A surface that mixes oily side chains with carboxylates asks two things of a binder: cover the hydrophobic parts, and avoid stranding the charges without water or a partner. That was the problem posed by this site on an OB domain-containing protein from a Thermoplasmatota archaeon. All structures and outcomes here were computed by a predictive model, not measured, and real binding could differ.

The target sequence: MSRVKELYQLVSDIYSEDEFEETLEEKRDEFDGYFDDEALAHIIVAEEGRNEEAIDDIKDVEVGEECTVEGEIIDLGTLRTFENEDGEGKVRNVRIDDGTGTIKVVFWNEETEMVKEEFELGTKIRVINGYVQDKGYGKQLTTGRGGEIEVMEEDRRKKD

The starting 64-residue minibinder: SRRREKVMELIEEVRRRAQSIPDAEKAERLFAKVMELVEKGILSDRTVESMLKAILKILEKAAQ

Predicted complex (target, then binder):
Amino acid sequence: MSRVKELYQLVSDIYSEDEFEETLEEKRDEFDGYFDDEALAHIIVAEEGRNEEAIDDIKDVEVGEECTVEGEIIDLGTLRTFENEDGEGKVRNVRIDDGTGTIKVVFWNEETEMVKEEFELGTKIRVINGYVQDKGYGKQLTTGRGGEIEVMEEDRRKKD
Amino acid sequence: SRRREKVMELIEEVRRRAQSIPDAEKAERLFAKVMELVEKGILSDRTVESMLKAILKILEKAAQ
């Protein structure tokens, strides 16, 4: 699915496909044809207040940013425990693939229960407002700055 | 953030180059429209960066 079609889905309750395409054409004219349709679609989505629902490509995220990405789990790390002055801590990592790249997602403490109870290889998850960091092992996502993890609904027939 | 810093650098570069290039009116008009969207706070830095780079390409061609 093209990026423009993905962005259209964020406003498909407001625009028909024909209306969205007409609005794209109006934006092309407004900007003299110098911006591609992806950029113009982002403007339309943002003007409708839906830009926070946009899904970022993993290949494009950068350290120090917040992003929302969505991908299938391709690797499940092991649960690790550690102790600190406040008690026992837990950490578990997974790696997700969105077709543009892969990234490690770090789960802390109670978040690790979600991994145990809900995740398997192929599970699709959305990391909402995840923070991108690099601790010397490559880019990774965490939710420690107010992000959220959502398990995406799957076709139940595939689980059979 | 690194992308925010890049966006700020690109904004300054557009302003600087537009002042030195004789036929910059189109780039300046587009820049003004982009800056209106930036002021509203409705565009992500990623989208703004892409737009600013496109404006710089217009300025580069106009300088040739």

At the start, the binder's second and third helices covered a hydrophobic patch formed by the target's F31, Y34, F35 and I43. Around the rim, binder arginines and a lysine paired with the target's E30, D32, D56 and E65. Each variant carried mutations in the binder and was compared with the best design so far, the incumbent.

With I42N+R46Q, computed binding went down. The binder's I42 had rested against the target's A46 and E47, with a backbone hydrogen bond to N51, while R46 had formed salt bridges with the target's D56 and E65. The amides gave up both hydrophobic surface and charge, but the variant could not be placed reliably, so neither loss could be singled out.

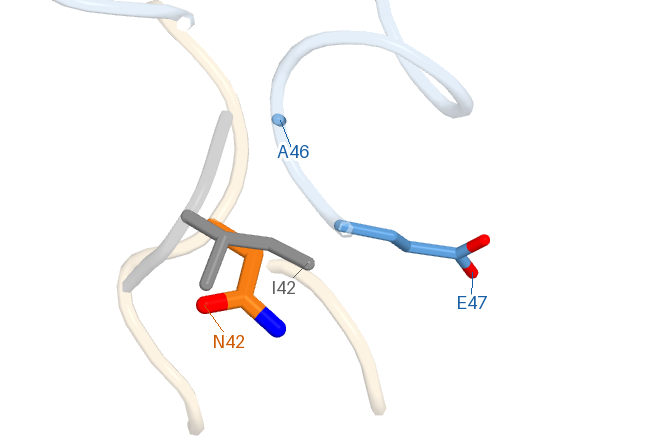
I42N overlaid on the earlier pose near the target's A46 and E47, with the old side chain gray, the new one orange and target residues blue. These views use one predicted model apiece and draw its polar contacts as dashes; a bond that most other predictions lack is treated as absent in the text.

K26Q left computed binding about level. The lysine had touched and hydrogen-bonded to the target's Y34. In a shifted pose, glutamine still lay against that ring and hydrogen-bonded to the target's D32 instead, apparently an even trade.

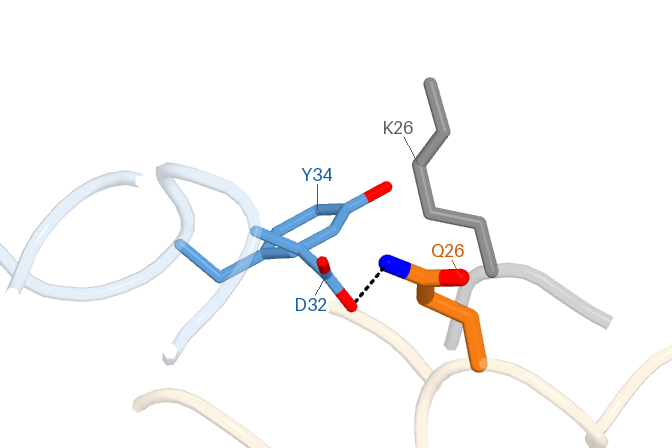
K26Q beside the target's D32 and Y34.

L37I also made little difference to computed binding. Isoleucine kept leucine's contact with the target's I43 and reached F31 as the pose moved. Either isomer seemed able to cover this part of the patch.

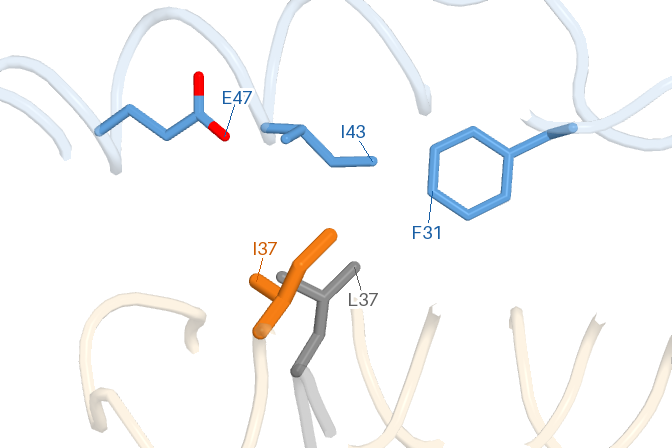
L37I with the target's F31, I43 and E47.

Computed binding went up with S44H+A54V, which became the incumbent. The binder's A54 had touched only the target's F35, whereas valine, with its extra methyl groups, reached Y34 too. S44 had no lasting contact, and histidine brushed the target's N51, E52 and D56. Fuller coverage of the rings was a plausible explanation, though either mutation could have contributed.

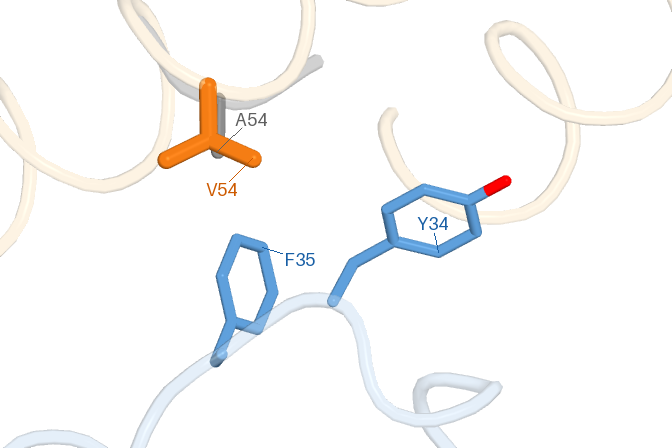
A54V against the target's Y34 and F35.

K33Y+I58V sent computed binding sharply down. The binder's K33 had lain along the target's E30 and F31, and I58 against Y34. A rigid ring may have fitted poorly where a flexible chain had been, or valine may have been too short. With no dependable pose for the variant, both remained guesses.

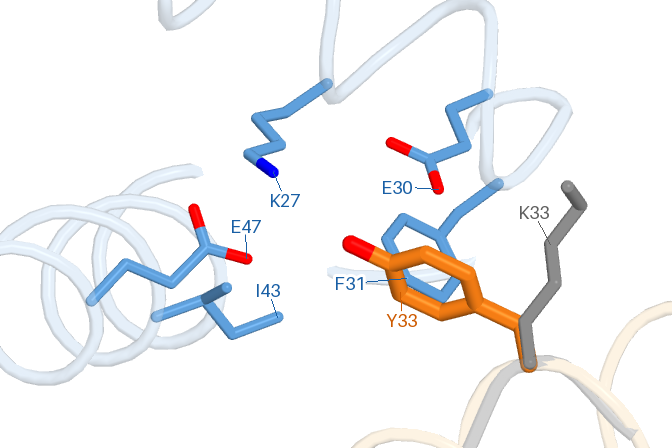
K33Y overlaid on the earlier pose, among target residues including E30, F31 and I43.

For R3K+R46T, computed binding held roughly steady. Both arginines had formed salt bridges with the target's E65; R3 had also hydrogen-bonded to the backbone of D60, and R46 had paired with D56. Neither replacement kept a stable contact. Exposed salt bridges compete with water, which may explain why they counted for little in this pose.

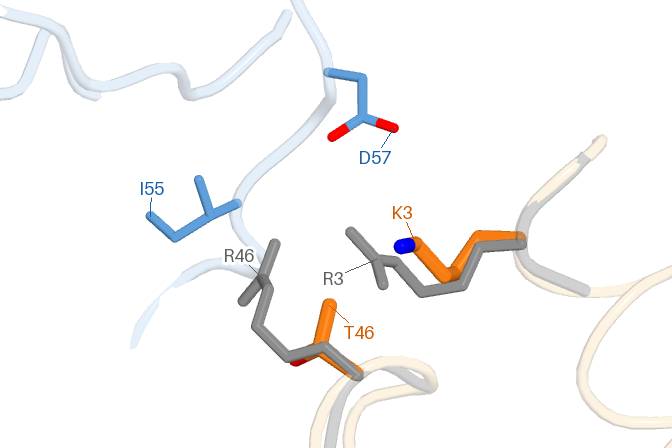
R3K+R46T near the target's I55 and D57, with the old binder overlaid on the new pose.

M35H+I58E produced no clear change in computed binding. Binder position 35 made no regular target contact with either residue. Glutamate at 58 leaned on the target's Y34 as isoleucine had, perhaps using its methylenes while its charge stayed in water. The binder's R46 also picked up a contact with the target's D60.

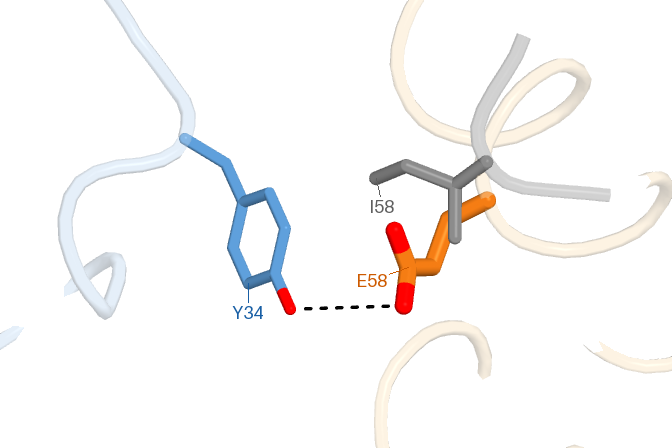
I58E next to the target's Y34.

I42M brought computed binding down. The backbone hydrogen bond to the target's N51 survived, but the side-chain contacts with A46 and E47 disappeared. Methionine is hydrophobic too, so isoleucine's compact, branched shape was probably what suited this spot.

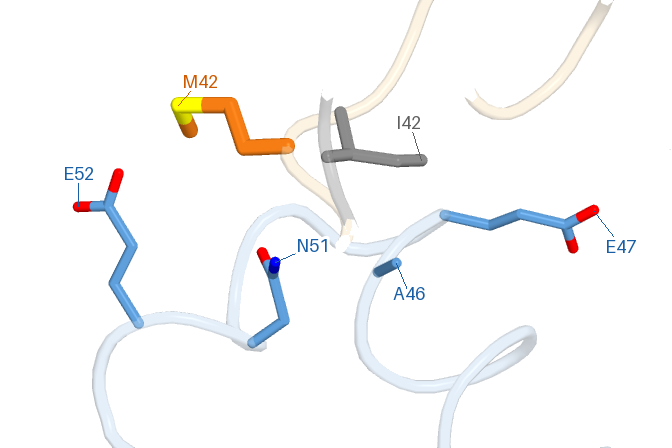
I42M with the target's A46, E47, N51 and E52.

After L30M, computed binding was essentially unchanged. Methionine covered the target's F31 and Y34 just as leucine had, suggesting that these rings could accept a straight chain as readily as a branched one.

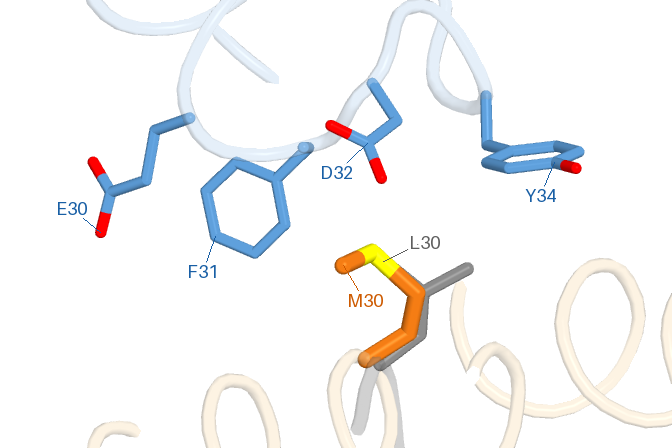
L30M with the target's E30, F31, D32 and Y34.

With E49K, computed binding went up sharply, making this the new incumbent. The glutamate had found no steady partner, while lysine formed salt bridges with the target's E62 and E65. Reversing a charge beside these acids probably turned repulsion into attraction. The pose shifted too: the binder's R3 traded its salt bridge with the target's E65 for one with E66, R2 gained a backbone hydrogen bond to Y131, and R46 let go of D56.

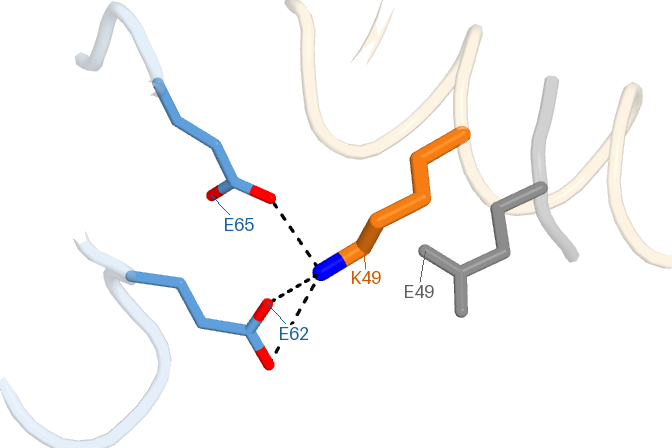
E49K facing the target's E62 and E65.

Computed binding dropped steeply with R3M+K6M. In the incumbent's pose, R3 had lain against the target's E66, Y131 and G146, pairing with E66 and hydrogen-bonding to the backbone of N129 and T143. Methionine merely rested on E65 and E66. K6 had touched the target's G64 and E65, with a backbone-to-backbone hydrogen bond to G64, which its replacement only grazed. The binder's R2, R4 and E5 lost contacts as well, suggesting that the whole N-terminal segment had loosened.

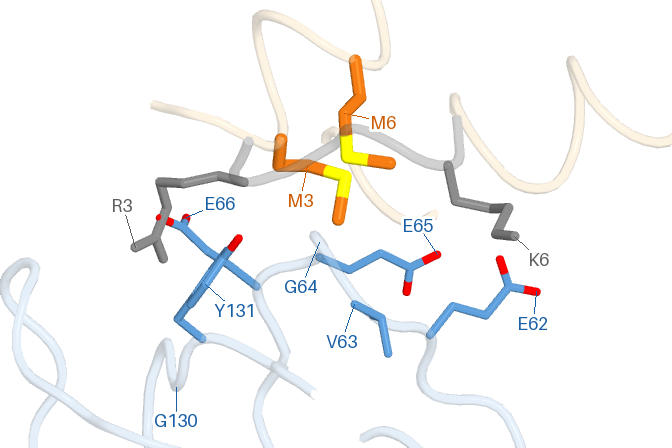
R3M+K6M near target residues including G64, E65, E66 and Y131.

L43Y+R46H likewise took computed binding far down. The binder's L43 had nestled against the target's I43, but tyrosine left it and only skimmed N51. Histidine lost the salt bridge that R46 had by then formed with the target's D60. The binder's I42 also lost its hydrogen bond to the target's N51, and V34 its contact with F35, as might happen if a bulky ring disturbed the loop's seating.

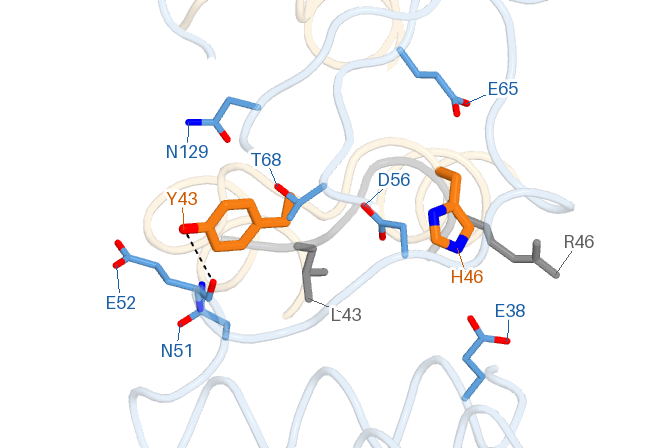
L43Y+R46H among target residues including N51, D56 and E65.

T47Y+V54M caused a large fall in computed binding. The binder's small T47 had fitted against the target's A39 and H42; tyrosine hydrogen-bonded to H42 and reached A54, but left A39. Methionine at binder position 54 kept the target's F35 and lost Y34. The pose moved and R3 lost its salt bridge, so the larger side chains may have pushed the binder out of position.

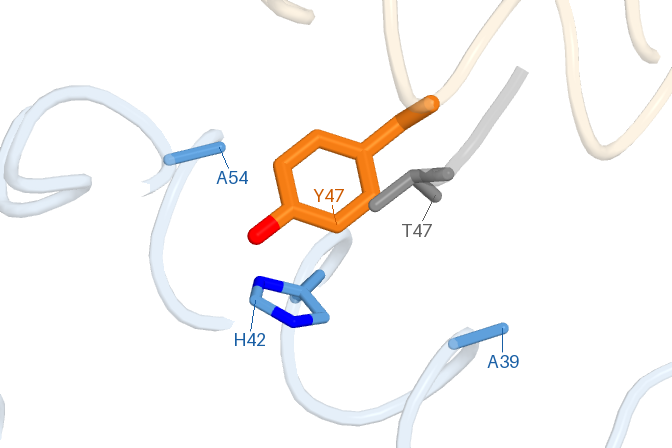
T47Y with the target's A39, H42 and A54.

Computed binding also went down heavily for K40H+D45E. The binder's K40 had only a glancing contact with the target's E47. D45 had touched the target's E65 and E66 and hydrogen-bonded to the E66 backbone, despite the nearby like charge. Neither replacement held a contact, and the pose shifted. Aspartate's short reach may have mattered, although it was not changed alone.

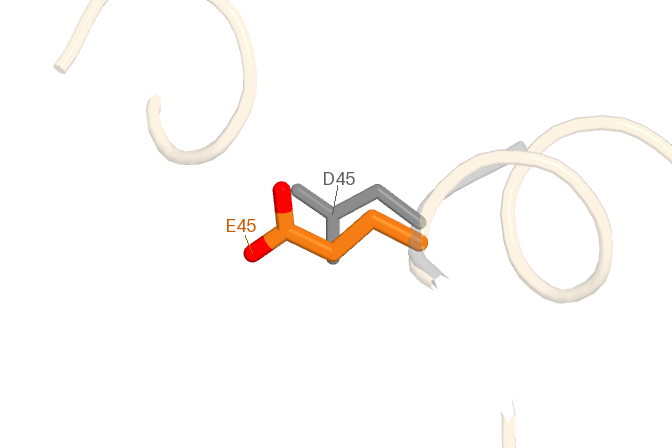
D45E with the old binder overlaid on the new pose and no target residue close enough to draw.

R29K+R46H moved computed binding up and took over as the incumbent. Lysine gave up R29's salt bridge with the target's D32, and histidine stayed against D60 without arginine's ion pair. Elsewhere, the binder's R3 gained a backbone-to-backbone hydrogen bond with the target's E66, H44 settled against D56, and K49 against E62. Those adjustments may have outweighed the lost bridges, though neither mutation could be credited alone. Since histidine at 46 was tolerated here, L43Y became the likelier cause of the earlier drop.

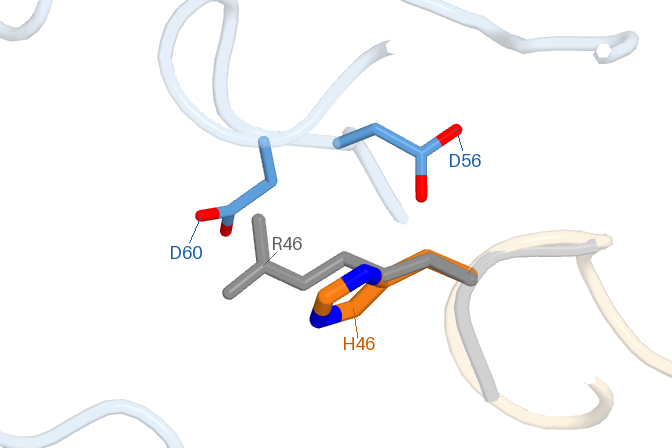
R46H beside the target's D56 and D60.

With K6R+K40Y, computed binding fell a long way. Arginine still touched the target's G64 and E65 but lost the backbone hydrogen bond to G64, and tyrosine lost K40's faint contact with the target's E47. Keeping both positive charges was not what happened here, but keeping the one at position 6 did not preserve its backbone pairing. These modest contact changes did not fully explain so large a decline.

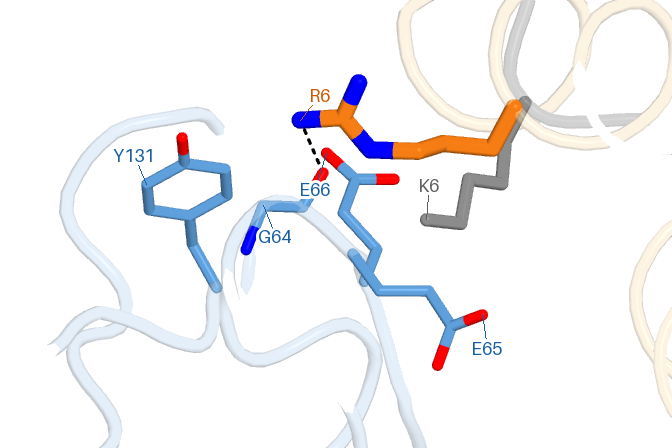
K6R near the target's G64, E65, E66 and Y131, with the old binder overlaid on the new pose.

R3Q by itself drove computed binding far down. Glutamine abandoned arginine's network around the target's E66, N129, Y131, T143 and G146, and just brushed I149 and E150. The pose shifted, and the binder's E5 and K6 lost their backbone bonds to the target's G64. Arginine's long chain and charged, hydrogen-bonding tip apparently anchored this segment. It had been replaceable in R3K+R46T, but that was before E49K moved it into this network.

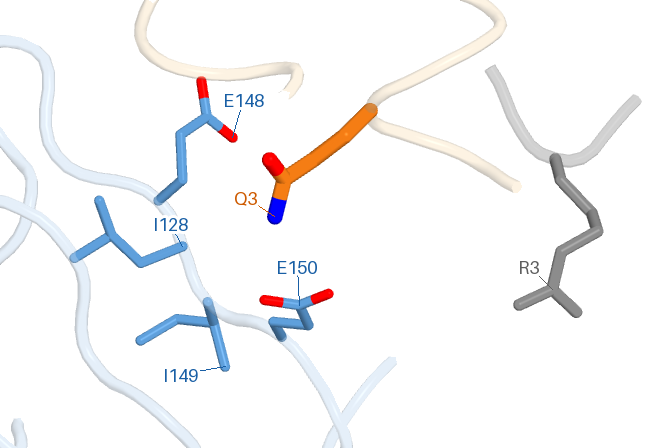
R3Q near the target's I128, E148, I149 and E150, with the old binder overlaid on the new pose.

K6Y+L30I lowered computed binding greatly. Tyrosine lost K6's hold on the target's G64 and E65, and R3 shed several contacts as the pose shifted. Isoleucine at 30 kept the target's F31 and Y34 and added D32 and F35. The losses pointed toward position 6, without proving it responsible.

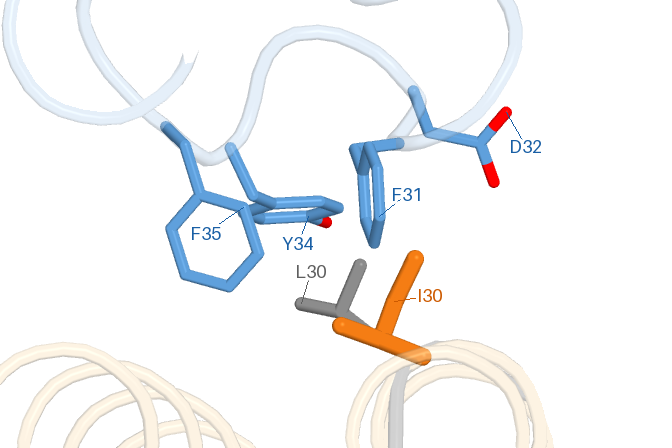
L30I with the target's F31, D32, Y34 and F35, the old binder overlaid on the new pose.

For I42D+L43I, computed binding went down by a wide margin. The binder's I42 had covered the target's A46 and E47, and its L43 the target's I43. No trustworthy pose emerged. Aspartate would have put a negative charge beside the target's E47 while removing hydrophobic surface, a likely penalty, though the new branching at binder position 43 may also have hurt.

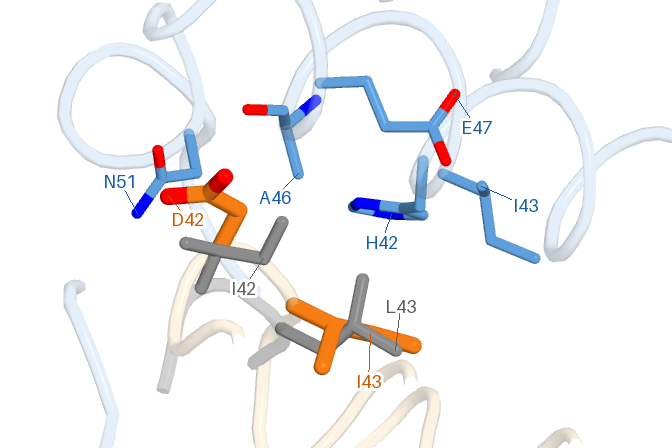
I42D+L43I overlaid on the earlier pose, with the target's H42, I43, A46, E47 and N51.

The best design carried R29K+S44H+R46H+E49K+A54V. Its computed binding was far above that of the start, and its interface was predicted with confidence.

Its sequence: SRRREKVMELIEEVRRRAQSIPDAEKAEKLFAKVMELVEKGILHDHTVKSMLKVILKILEKAAQ

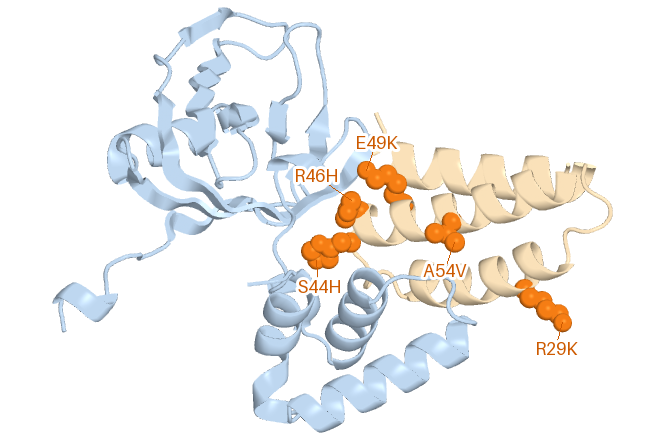
The final complex, with the target pale blue, the binder pale orange and side chains that differ from the start as orange spheres.

The predictions favored medium-sized hydrophobic side chains at binder positions 30, 34, 37, 51 and 54, covering the target's F31, Y34, F35 and I43. Positions 30 and 37 accepted similar substitutes. The loop seemed more particular, favoring isoleucine at 42 against the target's A46 and E47, and probably leucine at 43 against the target's I43.

On the acidic side, the clearest computed preferences were lysine at binder position 49, facing the target's E62 and E65, and, in the resulting pose, arginine at 3, reaching E66 and the nearby backbone. The favored design also kept K6 paired with the target's G64, D45 against the E66 backbone and H44 beside D56, while the salt bridges from binder positions 29 and 46 appeared dispensable. The predictions argued against an acid at 49, a neutral replacement for R3 or any of the substitutes tried for I42. With less certainty, because those mutations came in pairs, they also disfavored tyrosine at 6, 33, 40, 43 or 47.